# Design review: a nanobody against a ChrR-like cupin

The target is a bacterial ChrR-like cupin domain-containing protein.

Target sequence: MPGQIFINTIEQPWVDLTQFPGTQFLPLAEPVPQGSIHRLKMSAGTTIPVHIHLCDEYVYILAGVVETGGITSSVGTFWFTPANTRQGPHKAITDVELLTIRLGAMGTFEFDSDL

Starting nanobody, numbered sequentially rather than by an antibody scheme: QVQLQESGGGLVQAGGSLRLSCAASERTDSIKIVGWFRQGPGKEREFAAAIYWYEDGTYYADSVKGRFTISRDNDKNTVYLQMNSLKPDDTAVYYCAAKEGAYGFRLDNPDEVDYWGQGTQVTVSS

A model of the two together, with the target as the first chain:
Amino acid sequence: MPGQIFINTIEQPWVDLTQFPGTQFLPLAEPVPQGSIHRLKMSAGTTIPVHIHLCDEYVYILAGVVETGGITSSVGTFWFTPANTRQGPHKAITDVELLTIRLGAMGTFEFDSDL
Amino acid sequence: QVQLQESGGGLVQAGGSLRLSCAASERTDSIKIVGWFRQGPGKEREFAAAIYWYEDGTYYADSVKGRFTISRDNDKNTVYLQMNSLKPDDTAVYYCAAKEGAYGFRLDNPDEVDYWGQGTQVTVSS
């Protein structure tokens, strides 16, 4: 699609992520093949398991308080995770919203059911 | 060009279940959303369910939420629609649909669908 693309995210419905109960995403763009720019919501108490992306990932906290890898962060925090770096778990302390930029495929997750 | 092939339609009693399949002729990285539309007698084609192929994100029309489940099998390039607790109002031709693209996109407007299947009839008798 040529030209500028404008998306008013307030008008777009959220999409449930069935692999991560308690999470929803709002897709914005695919900056590279299999990559994603999206907003992510996590209900309080939700956990995203430890994972490794084979690509760089950037996160900005838009709302709430999240604990990642034992470190508590709140609105206005930015973090960068280089490719092939083990990250998480991410636990929503409150309801959380993130802006996520992932520059490649999702990689591997260590789900609690594997314990 | 991707070809979509549906199967699994048929006649079923109210309260029954059916599973529809949609097989893609080949995998393509450009297809991001796959889903199902349906068209009942004398009605316009309406959205039923969709799945984001890579993120496994799902969404449903209100009329089917809780009764229909969309899923995918990456190895077979196939999307499934499990339809439970079927009602006569679910009688329709069900179309597999796929959308390319990468920007703020949903598969709920038939004008934005890039590929359609041929359709499979589901008939729910009372």

All structures and outcomes here are computed predictions, not measurements.

## 1. F105Y

In the starting design, the first parent, CDR3 residue F105 only grazes target P27. The F105Y variant is predicted to bind neither more nor less strongly. Y105 lies against target P27 and A29, but the closer fit brings no evident benefit, and the parent stays.

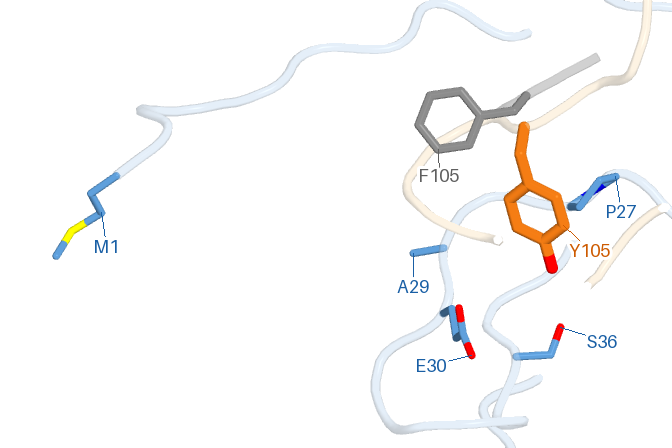
F105Y near target P27, A29 and E30, with the old side chain gray, the new one orange and target residues blue. The close-ups each come from a single predicted structure, whose polar contacts are dashed; only those that persist from model to model count as bonds in the text.

## 2. Y54H+D56N+G104S

In CDR2, Y54 rests on target Q34, while D56 hydrogen-bonds to target T18 and touches Q19. CDR3 residue G104 shares a backbone hydrogen bond with target L28. Prediction places the variant level with the parent, which is kept.

H54 still meets Q34, but N56 only brushes target D16 and T18, and S104 has no stable contact. New packing elsewhere, on target P13, L28 and M106, may offset the lost bonds.

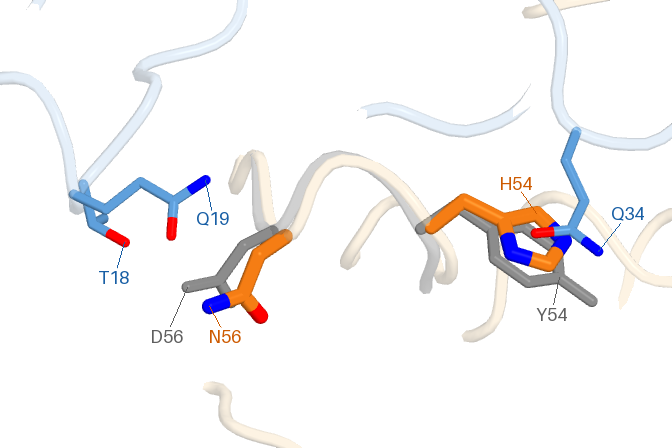
Y54H and D56N beside target T18, Q19 and Q34.

## 3. G57Y+T58N

CDR2 residue G57 lightly touches target V15, D16, L17 and F25, and T58 pairs backbone to backbone with D16. Predicted binding is diminished by these mutations, and they are dropped.

No reliable bound structure emerges. A tyrosine may be too bulky for the glycine's place and disturb the adjacent pairing, but neither mutation is tested alone.

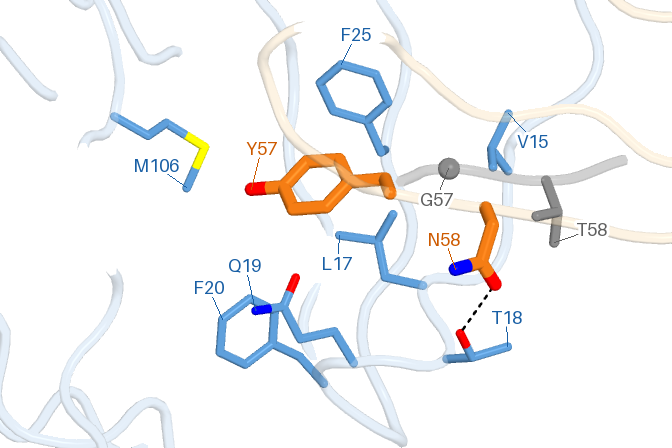
G57Y+T58N with target V15, L17, F20 and F25.

## 4. D56S

Binder D56 hydrogen-bonds to target T18 and lies against Q19, both in a loop. With D56S applied, modelled binding persists about unchanged, so the parent stays. The shorter serine hardly reaches T18, suggesting that the aspartate's bonds are dispensable, perhaps because water can replace them.

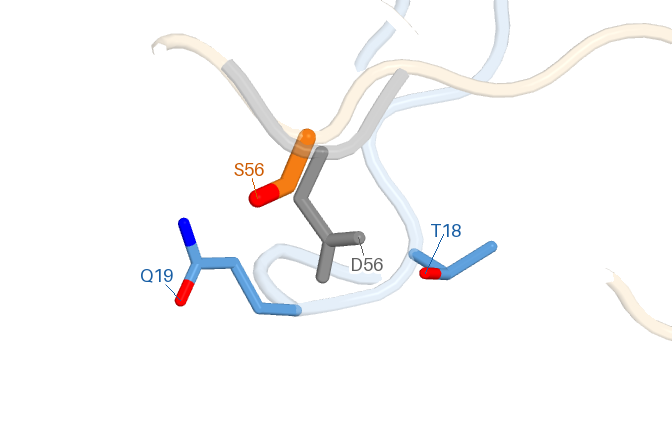
D56S beside target T18 and Q19.

## 5. Y103L

CDR3 residue Y103 sits against target I5 and A29. The Y103L mutation leaves predicted affinity about the same and is not adopted. Leucine keeps both partners, while binder Y59 shifts from target V15 to P13. In this parent, an aliphatic side chain seems to cover the nonpolar patch as well as a ring does.

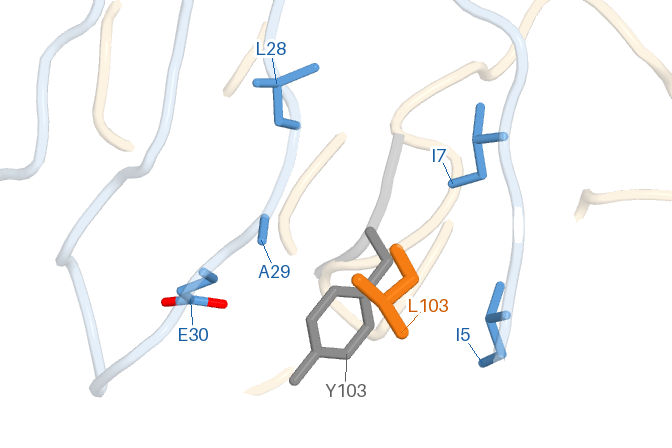
Y103L with target I5, I7 and A29.

## 6. D56S+A102R+F105Y

Binder D56 contacts target T18 and Q19. In CDR3, A102 shares a backbone hydrogen bond with target E30, and F105 grazes target P27. With these mutations, the modelled association improves, and the variant becomes the parent.

Binder R102 keeps the backbone bond, while S56 and Y105 touch the target only lightly. D56S and F105Y are each neutral alone, which points to A102R or a joint effect. A positive charge near E30 could help, but no salt bridge from it appears, and the contacts do not explain the gain.

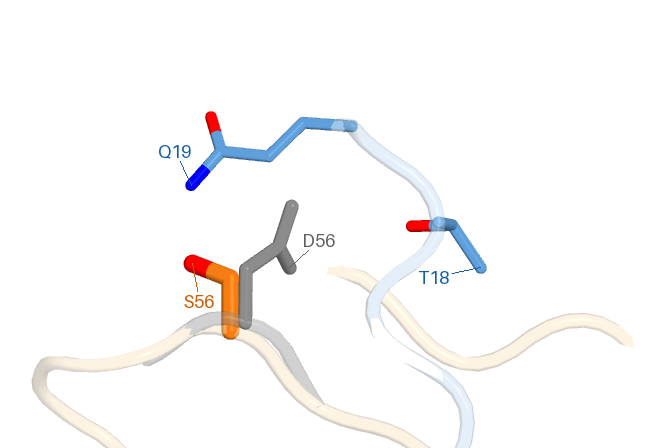
The D56S mutation of this variant, with target T18 and Q19.

## 7. E55L

CDR2 residue E55 lies against target F25 and M106 and forms a salt bridge with the target's own R102. Built from the new parent, E55L is predicted to be the weaker binder and is set aside.

L55 retains only F25, and binder Y54 leaves target Q34. The likely cost is giving up both charge pairing and packing with nothing in return.

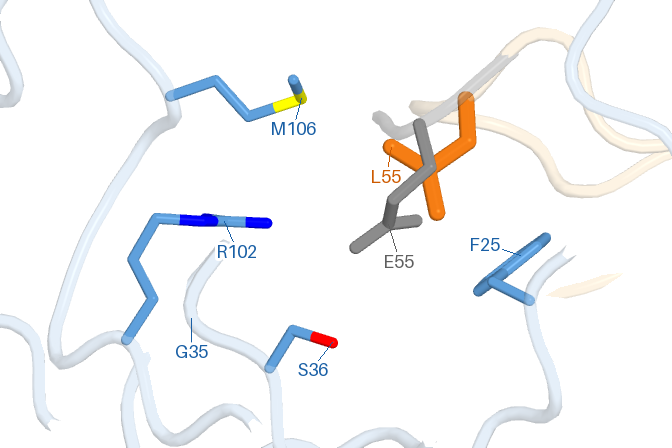
E55L among target F25, R102 and M106.

## 8. R106K

CDR3 residue R106 rests on target P13 and hydrogen-bonds to its backbone. Prediction places R106K below the parent, so arginine stays.

Lysine touches target Q12 and P13 without that bond, and new bonds from binder R102 to the target backbone at E30 and P31 do not make up for it. Since the charge is conserved, arginine's reach and hydrogen-bond geometry probably matter.

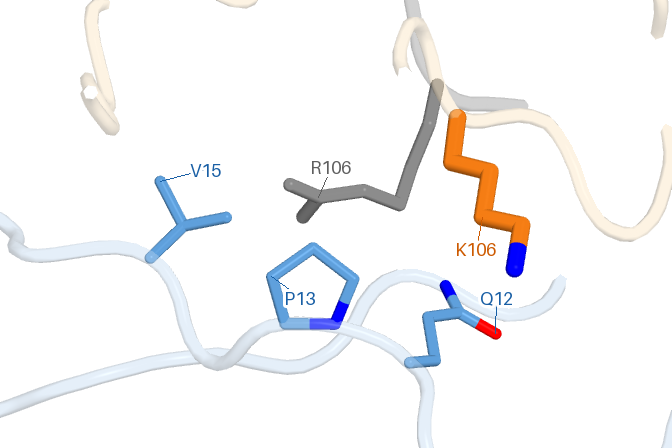
R106K near target Q12, P13 and V15.

## 9. Y52L+Y105A

CDR2 residue Y52 covers target V15, F25 and P27, while binder Y105 skims target P27 and E30. Computed binding is essentially unaffected by the pair, and the parent is retained.

L52 reaches the same partners and A105 settles on P27, so nonpolar coverage may matter more here than aromaticity. Binder E55 loses its salt bridge, possibly balanced by added packing on target E11 and P13.

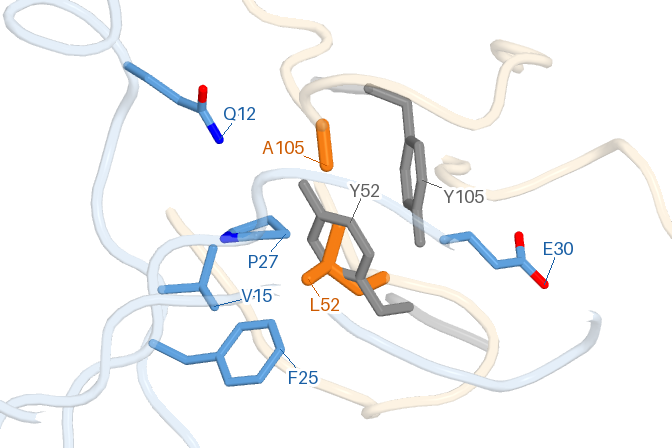
Y52L+Y105A with target V15, F25, P27 and E30.

## 10. V34T+E112Y

Neither V34 in CDR1 nor E112 in CDR3 has a lasting contact with the target. When V34T+E112Y is applied, binding is expected to strengthen, and this variant becomes the parent.

The new residues also make no stable contact, so any effect is probably indirect, perhaps through loop positioning. Binder Y105 gains a backbone hydrogen bond to target Q12 and packing on P27, and binder Y59 moves from target V15 to P13. Binder K32 stops packing against target E30, and binder E55 loses its salt bridge to target R102.

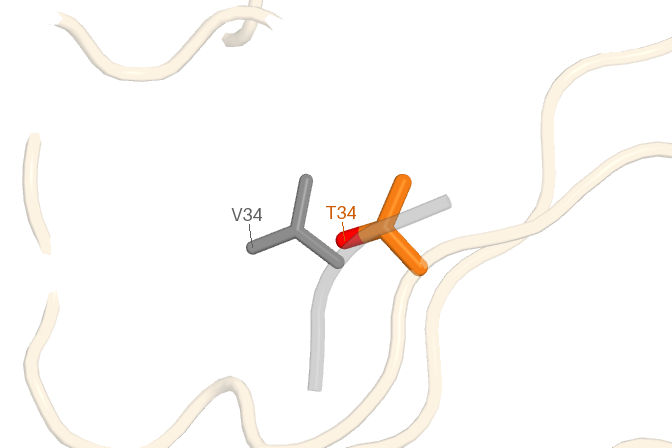
V34T, with no target residue near enough to draw.

## 11. T58H+R102Y+D108Y

Binder T58 and R102 make backbone hydrogen bonds with target D16 and E30 respectively, and CDR3 residue D108 touches target P13. Together, the mutations severely compromise predicted affinity and are discarded.

The model cannot place this variant reliably. Bulky rings may disrupt the backbone pairings. Variant 3 also changes T58 and also lacks a reliable pose, but neither isolates that position.

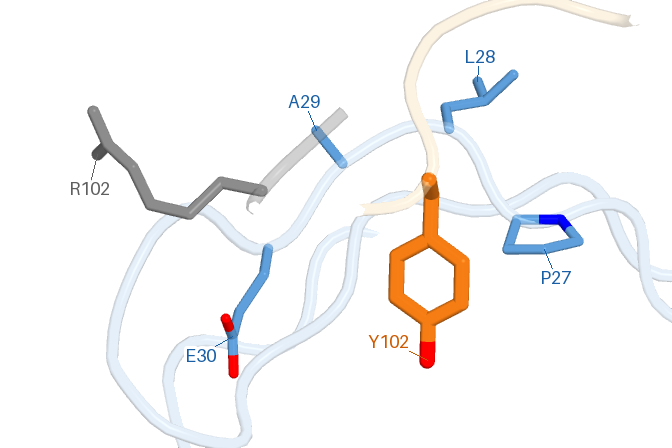
R102Y near target P27, L28, A29 and E30, with the variant laid onto the parent's pose.

## 12. Y52I

Binder Y52 spans target V15, F25 and P27. With Y52I, the modelled association deteriorates, and tyrosine stays. Isoleucine keeps V15 and P27 but misses F25. Leucine still reaches F25 in variant 9, so isoleucine's branching close to the backbone may give it a poorer shape for this patch.

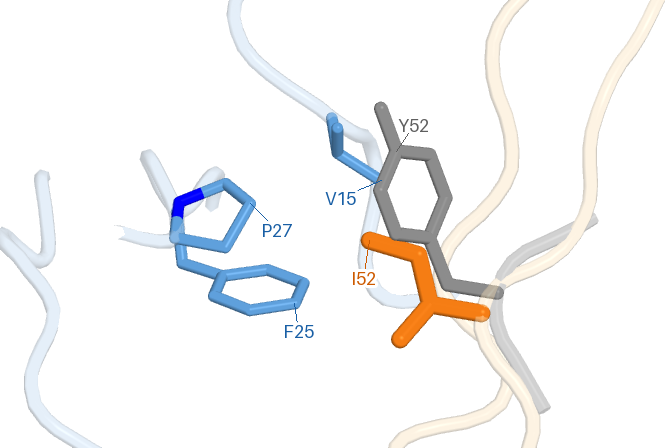
Y52I against target V15, F25 and P27.

## 13. R106L

In this parent, binder R106 hydrogen-bonds to the backbone of target E11 and lies along Q12 and P13. The R106L variant is predicted to be a far weaker binder and is rejected.

Leucine preserves the packing, but its side chain cannot donate a hydrogen bond. Binder Y105 also loses its bond to Q12, and binder D108 its contact with P13. Together with R106K, this suggests that arginine anchors CDR3 to the target loop.

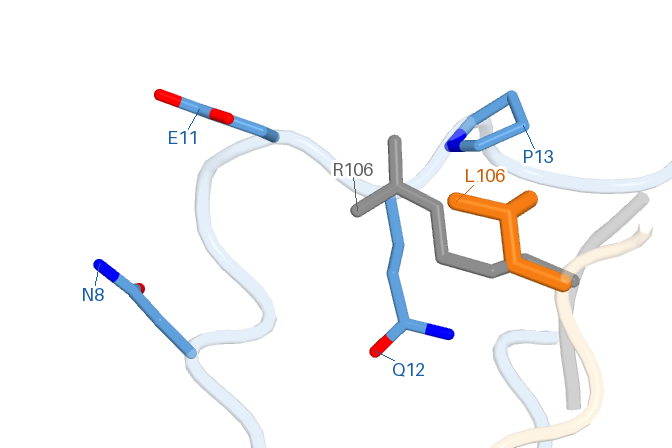
R106L near target N8, E11, Q12 and P13.

## 14. Y103F

Binder Y103 now rests on target I5 and I7. Prediction ranks Y103F below the parent, which is kept.

F103 touches target I5 and A29 but leaves I7, and the return of binder E55's salt bridge does not rescue it. The hydroxyl may help orient the ring toward I7. The neutral Y103L comes from a parent with no I7 packing to lose.

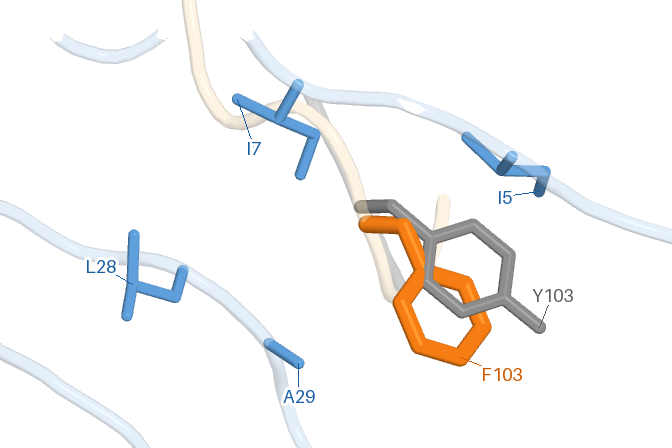
Y103F with target I5, I7, L28 and A29.

## 15. E55L

Binder E55 now lies against target F25, without a salt bridge to target R102. Here E55L enhances predicted binding, and the variant becomes the parent.

L55 nestles among target L17, F20 and M106. Binder W53 gains target F25 and P27, and binder Y54 moves from target Q34 to L17. Unlike in variant 7, there is no salt bridge to sacrifice and CDR2 repacks over nonpolar surface, which probably explains the reversal.

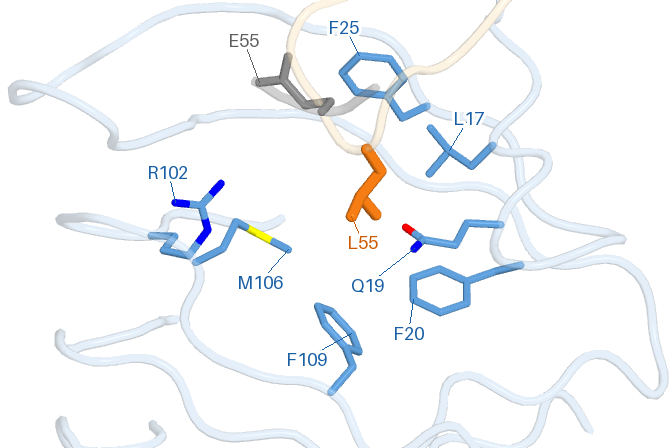
E55L among target L17, F20, F25 and M106.

## 16. Y52F+R102I+L107P

Binder Y52 covers target V15, F25 and P27. Binder R102 touches target E30 and pairs with its backbone, while L107 in CDR3 has no stable contact. With these mutations applied, binding is expected to weaken sharply, so the parent stays.

F52 loses P27. I102 trades the E30 bond for packing on target P27, L28 and A29, all of which binder Y105 loses, and P107 meets target P13. Isoleucine may displace Y105, or proline may distort the loop, but their effects cannot be separated.

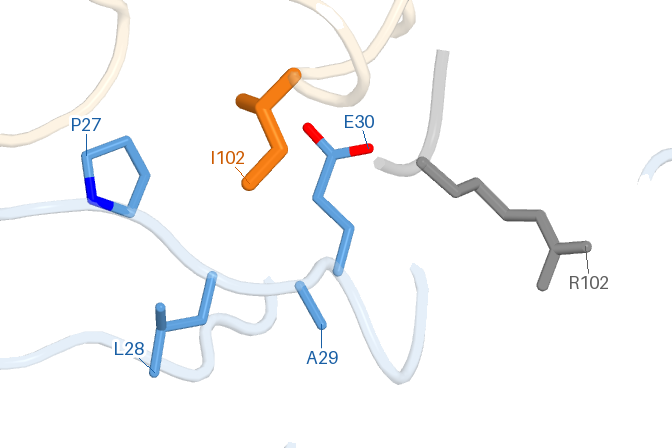
R102I near target P27, L28, A29 and E30, with the parent laid onto the variant's pose.

## 17. Y54M+L55Y+R102N

Binder Y54 contacts target L17, F25, H38 and M106, and binder L55 contacts target L17, F20 and M106. Binder R102 pairs with target E30. The mutations lower predicted affinity and are not kept.

N102 preserves the E30 contacts. M54 turns to target Q34, while Y55 touches F25 and M106 and hydrogen-bonds to target S36 and R102. Binder W53 loses target F25 and P27. The new polar bonds probably fail to repay the lost hydrophobic packing.

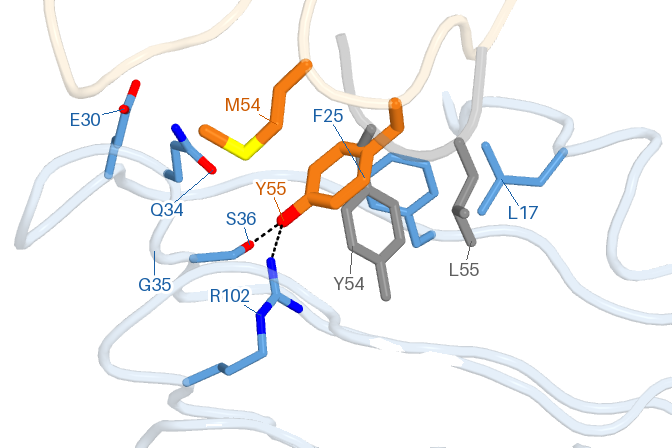
Y54M and L55Y with target L17, F25, Q34, S36 and R102.

## The resulting design and what the target wants

The best design is variant 15, carrying V34T+E55L+D56S+A102R+F105Y+E112Y. It is predicted to bind far better than the start, with a confidently modelled interface.

Final sequence: QVQLQESGGGLVQAGGSLRLSCAASERTDSIKITGWFRQGPGKEREFAAAIYWYLSGTYYADSVKGRFTISRDNDKNTVYLQMNSLKPDDTAVYYCAAKEGRYGYRLDNPDYVDYWGQGTQVTVSS

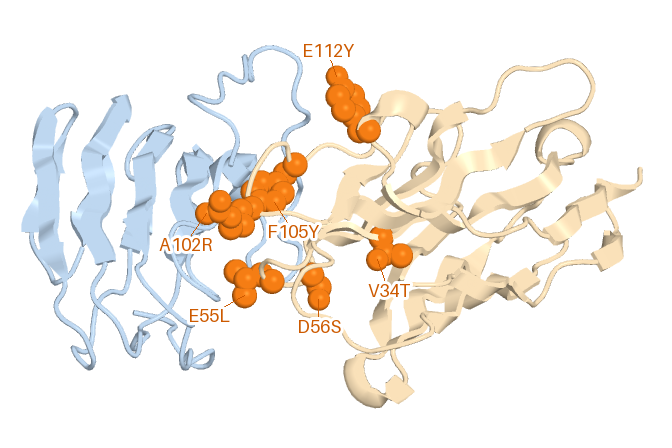
The final complex, with the target pale blue, the binder pale orange and side chains that differ from the start as orange spheres.

In CDR2, the predictions favor broad hydrophobic coverage: binder Y52 and W53 over target F25 and P27, and binder Y54 and L55 around target L17, F20 and M106. Position 52 needs a shape that reaches F25. L55 helps only in the parent carrying V34T+E112Y, so a rejected mutation can merit retesting once its surroundings change.

In CDR3, they favor tyrosine at 103 against target I5 and I7, and arginine at 106 bonding to the target backbone around E11 to P13. Binder Y105 ends up along target P27 to E30, although earlier parents tolerate substitutions there. The favored pose also keeps backbone pairing from binder T58 and R102 to target D16 and E30, and a salt bridge from binder K32 to E30.

The predictions disfavor lysine or leucine at binder 106, isoleucine at 52, phenylalanine at 103, and trading CDR2's hydrophobic packing for polar bonds. Bulky replacements at 57 and 58, tyrosine or isoleucine at 102, and proline at 107 also call for caution, though that evidence comes only from combined mutations.